# Reshaping a minibinder for YbeY

The target is the bacterial endoribonuclease YbeY.

Target sequence: MEIDFALINEAAGFNEDYTDDYRSIINEAAKQLGIEEDLELSCILVDDSKIHEINKEYRKIDRATDVISFALEDNEQFYVPGMPRSIGDIFISVDHAKVQAEEYGHDLKREMCFLFTHGLLHLLGFDHMIEEDEIQMIAMQKSILDALNITRR

Starting binder: SRFRRFLIRRAPKIAARFEQVFRYLLRQFRNAKTEEEREKYIEKLELAAPMARRYGKFWAFLLRQ

All structures and binding effects here come from computation rather than measurement.

## F58L

Can leucine stand in for Phe58 in the binder's second helix? F58L is predicted to weaken binding greatly. Phenylalanine nestles among the target's Ile54, Tyr58, Phe70 and Phe91, whereas leucine reaches only Tyr58 and Phe70. New hydrogen bonds form nearby, but apparently cannot make up for an underfilled hydrophobic pocket. The starting binder remains the reference.

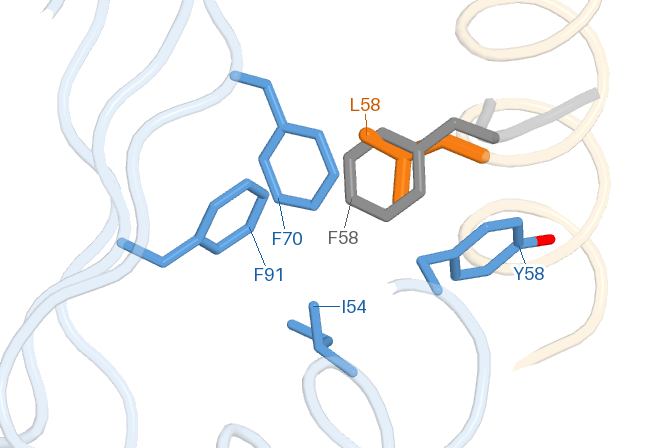
F58L beside the target's Ile54, Tyr58, Phe70 and Phe91, with the old side chain gray, the new one orange and target residues blue. Only one of the repeated predictions is pictured each time, with dashes for its possible hydrogen bonds; a bond that most other predictions lack is treated as absent in the text.

## F22Y

What does a hydroxyl add to Phe22, in the binder's first helix? F22Y is predicted to improve binding, and this design becomes the reference. Neither ring makes lasting contact with YbeY. Elsewhere, binder Phe18 meets target Phe78, and binder Arg54 forms a salt bridge with target Asp74, so the benefit may be indirect.

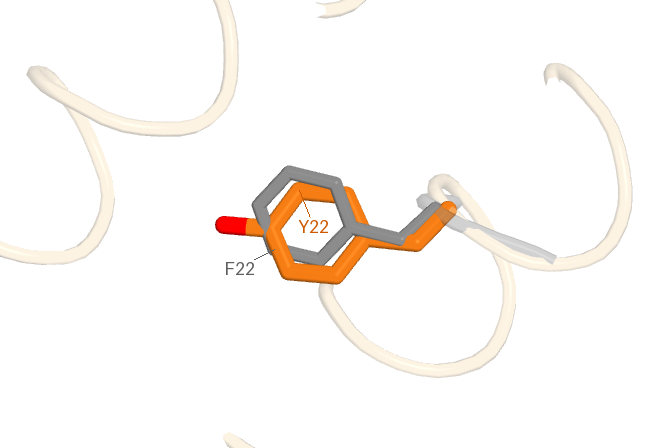
F22Y, with no target residue near enough to be drawn.

## F61W

How does a larger ring fare at position 61 of the second helix? F61W is predicted to impair binding severely. Tryptophan keeps phenylalanine's contacts with the target's Glu53, Ile54 and Glu57, and adds a hydrogen bond to Glu57. However, the binder loses its salt bridges to Asp74 and Glu76 and its Phe18 contact with Phe78. The extra bulk may shift how the binder sits.

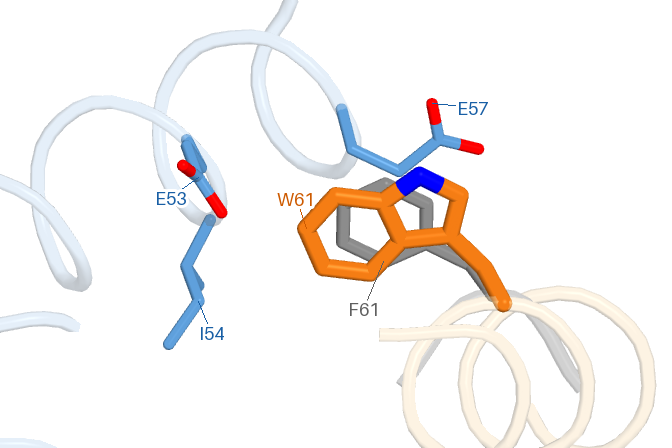
F61W beside the target's Glu53, Ile54 and Glu57.

## R17L

What happens when leucine replaces Arg17 in the first helix? R17L is predicted to weaken binding sharply. Arginine lies against Met83 in a target loop, while leucine only grazes Met83, Pro84 and Ser86. The shorter, branched side chain probably lacks the reach to cover this surface.

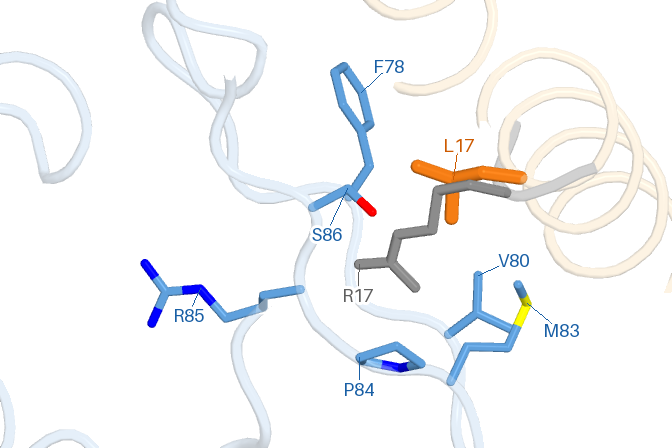
R17L near the target's Met83, Pro84 and Ser86.

## F6R

Would arginine suit position 6, early in the first helix? F6R is predicted to impair binding heavily. Phe6 rests on the target's Ile8, Ser42 and Ile44, and with arginine the binder has no reliably modelled position. A charge is probably a poor match for this largely nonpolar strand surface.

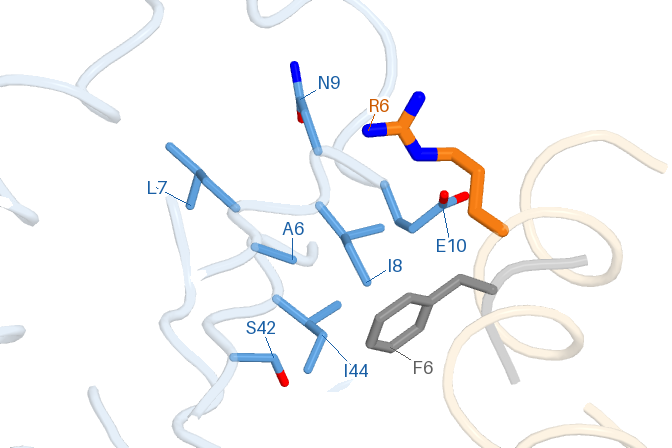
F6R near the target's Ile8, Ser42 and Ile44.

## F6Y

And if position 6 keeps its ring but gains a hydroxyl? F6Y is predicted to weaken binding greatly. Tyrosine retains target Ile8 and Ser42 but trades Ile44 for Ala6, and binder Trp59 loses touch with target Asp89. Together with F6R, this suggests a site that prefers a wholly nonpolar ring.

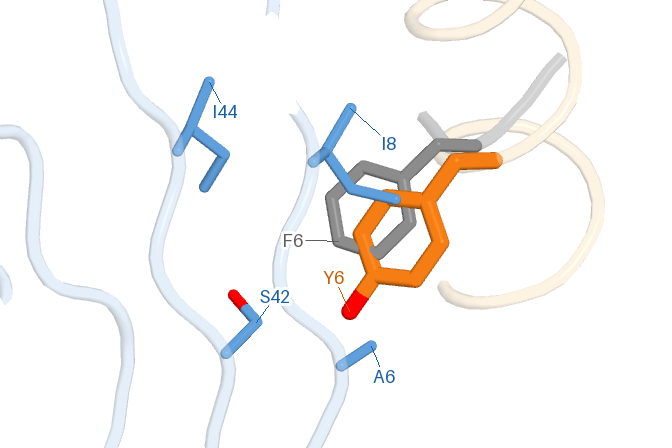
F6Y beside the target's Ala6, Ile8, Ser42 and Ile44.

## K13A

What follows from trimming Lys13 in the first helix? K13A is predicted to impair binding severely. Lysine forms salt bridges with the target's Asp4 and Glu40, while alanine makes no lasting contact. These acidic strand residues seem to need a long, positively charged partner.

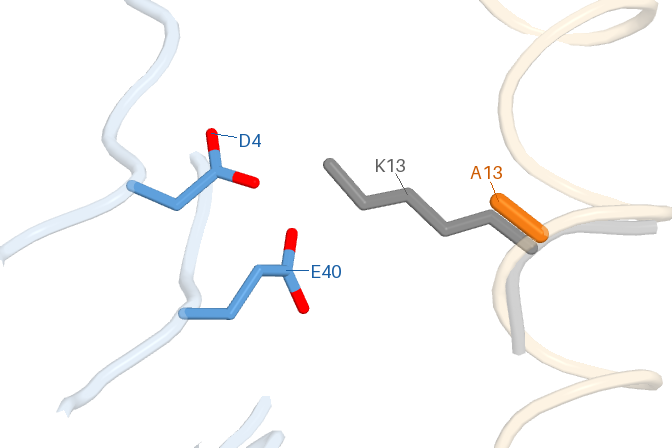
K13A opposite the target's Asp4 and Glu40.

## Y24Q

Can glutamine replace Tyr24, further along the same helix? Y24Q is predicted to weaken binding drastically. Tyrosine leans on the target's Val80 and Pro81, and the glutamine design cannot be placed with confidence. A flexible, polar amide is probably a poor substitute for a flat ring against these nonpolar loop residues.

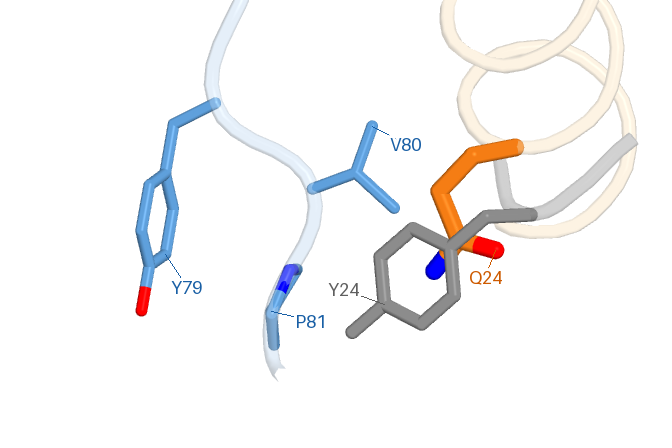
Y24Q near the target's Val80 and Pro81.

## R17F

How about phenylalanine at binder position 17? R17F is predicted to strengthen binding, and joins F22Y in the reference. Where arginine touched only Met83, the ring spreads across the target's Phe78, Met83, Arg85 and Ser86, although binder Arg54 gives up its salt bridge to Asp74. Given leucine's result, size and shape seem to matter more here than hydrophobicity alone.

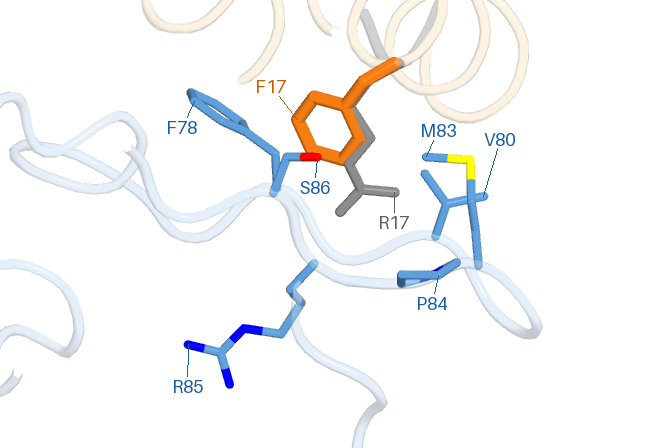
R17F among the target's Phe78, Met83, Arg85 and Ser86.

## Q20Y

What does a ring do one helical turn later, in place of Gln20? Q20Y is predicted to impair binding strongly. Tyrosine keeps glutamine's contact with target Met83 and adds Val80. Elsewhere, binder Arg54 regains its salt bridge to Asp74, but Lys13 loses its own to Glu40. These mixed shifts do not clearly explain so large a setback.

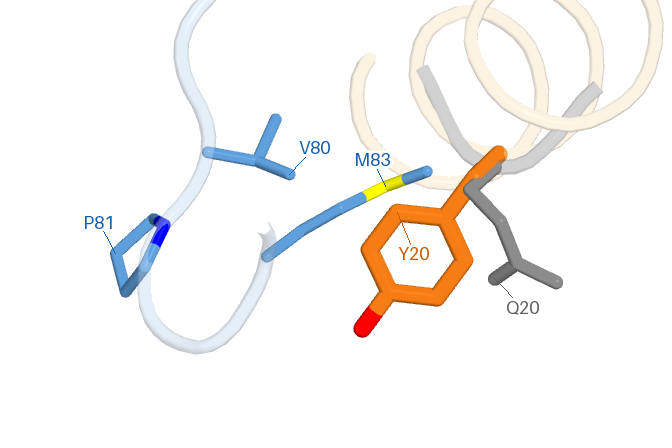
Q20Y beside the target's Val80 and Met83.

## L62A

Is alanine enough at position 62, near the end of the second helix? L62A is predicted to weaken binding drastically. Leucine fits against the target's Ile54 and Phe91, and without it no dependable binding arrangement emerges. A methyl group likely leaves a gap in the hydrophobic patch shared with binder Phe58.

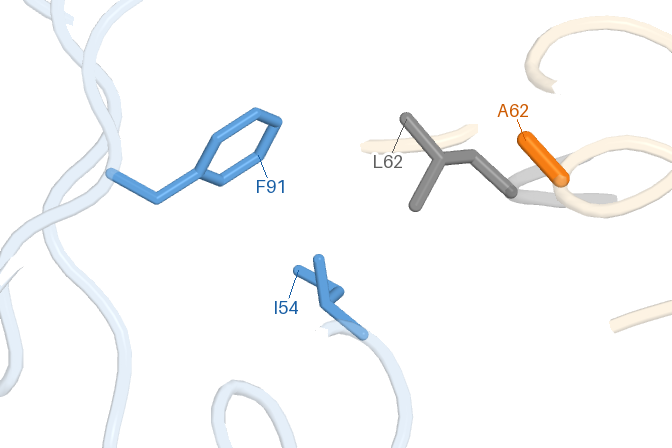
L62A near the target's Ile54 and Phe91.

## Y55E

What if Tyr55 in the second helix becomes acidic? Y55E is predicted to impair binding severely. Tyrosine lies against the target's Phe70, Leu72 and Asp89, and hydrogen-bonds to Asp89. Glutamate holds only Leu72 and brings its negative charge close to Asp89. Repulsion and the missing ring probably both contribute.

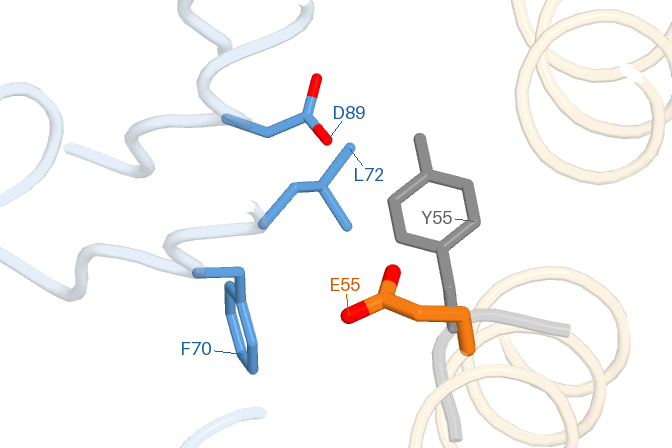
Y55E beside the target's Phe70, Leu72 and Asp89.

## F3Y

How is a hydroxyl received on Phe3, at the start of the first helix? F3Y is predicted to improve binding, and enters the reference alongside F22Y and R17F. Tyrosine preserves the contacts with target Glu10 and Ile44 and also reaches Ile8. The wider coverage may explain the gain, and this spot at the interface's edge may accommodate a hydroxyl more easily than position 6 does.

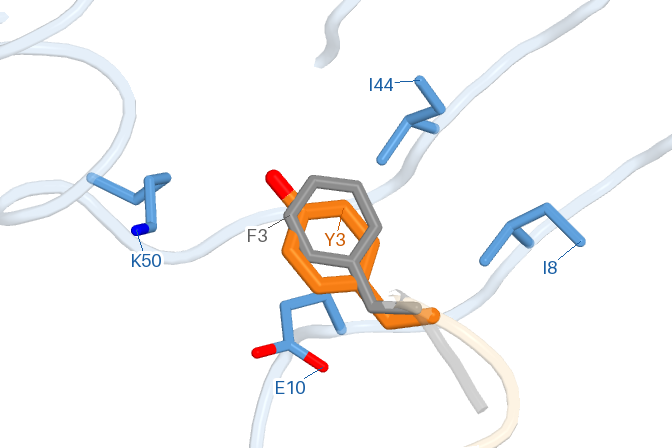
F3Y beside the target's Ile8, Glu10 and Ile44.

## R10N

Can asparagine take over from Arg10 in the first helix? R10N is predicted to weaken binding greatly. Arginine forms salt bridges with the target's Glu40 and Asp89 and hydrogen-bonds to the backbone of Gly88. The asparagine design has no trustworthy placement, likely because a short, neutral side chain cannot span this acidic site.

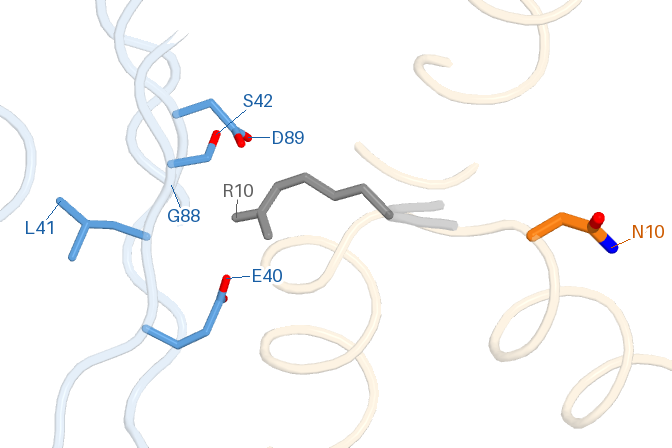
R10N laid onto the earlier design's pose, near the target's Glu40, Gly88 and Asp89.

## Y24M

What about methionine at binder position 24? Y24M is predicted to impair binding. It keeps tyrosine's contact with target Val80 but loses Pro81, and binder Met51 parts from target Phe70. The cost is smaller than with glutamine, suggesting that nonpolar character helps but a ring covers this loop better.

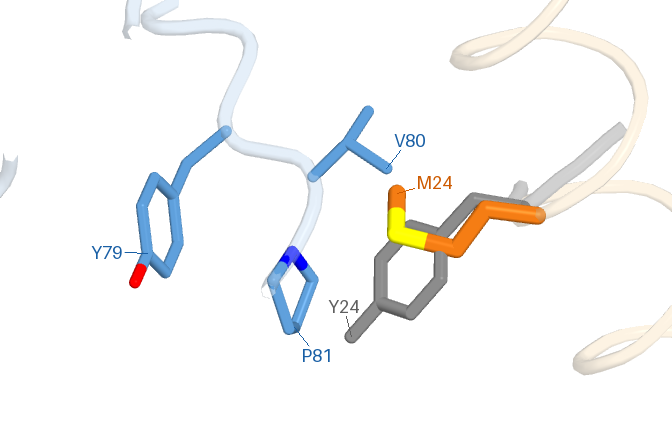
Y24M beside the target's Val80 and Pro81.

## I14R

What happens with arginine in place of Ile14 in the first helix? I14R is predicted to weaken binding sharply. Like isoleucine, arginine touches target Leu72, and it adds salt bridges to Glu40 and Asp89 and a hydrogen bond to the Gly88 backbone. Meanwhile, binder Arg10 loses Gly88 and Asp89 and turns toward Asp4. The two arginines appear to compete for one site.

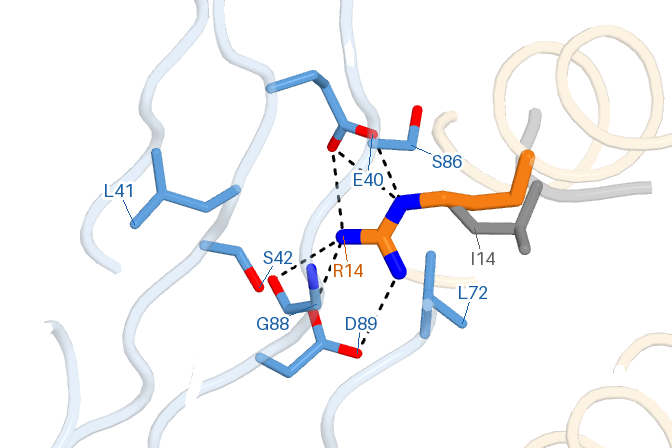
I14R among the target's Glu40, Leu72, Gly88 and Asp89.

## K13T

Could a small polar residue serve at binder position 13? K13T is predicted to impair binding heavily. Threonine has no lasting target contact, so lysine's salt bridges to Asp4 and Glu40 vanish, and binder Lys44 also lets go of target Glu76. As with alanine, the likely shortfall is in charge and reach.

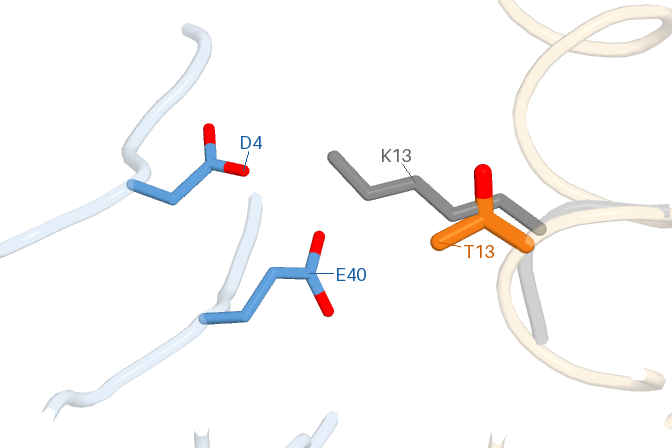
K13T opposite the target's Asp4 and Glu40.

## The final design

The best design combines F3Y, R17F and F22Y. It is predicted to bind far more strongly than the starting binder, with a confidently modelled interface.

Final sequence: SRYRRFLIRRAPKIAAFFEQVYRYLLRQFRNAKTEEEREKYIEKLELAAPMARRYGKFWAFLLRQ

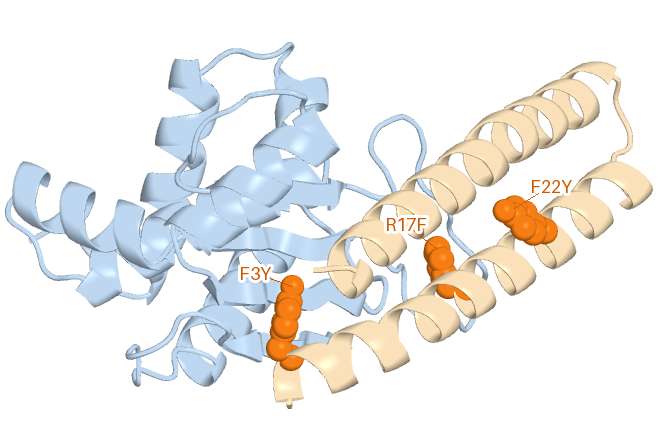
The final complex, with the target pale blue, the binder pale orange and the side chains changed by F3Y, R17F and F22Y as orange spheres.

## What YbeY wants from a binder

The predictions favor long, positive side chains at binder positions 10 and 13, facing the target's Asp4, Glu40 and Asp89. They also favor well-fitted hydrophobic patches: binder Phe58 and Leu62 against target Ile54 and Phe91, and binder Tyr3 and Phe6 over target Ile8 and Ile44. The target loop from Phe78 to Ser86 suits aromatic rings at binder positions 17 and 24. Binder Tyr55 offers both a ring for target Phe70 and a hydrogen bond for Asp89, while Tyr22 seems to help indirectly.

The same predictions argue against shrinking these anchors, adding polarity at position 6, placing an acid beside target Asp89, or crowding binder Arg10 with another arginine. Extra bulk at positions 20 and 61 is also disfavored, even though it makes new local contacts.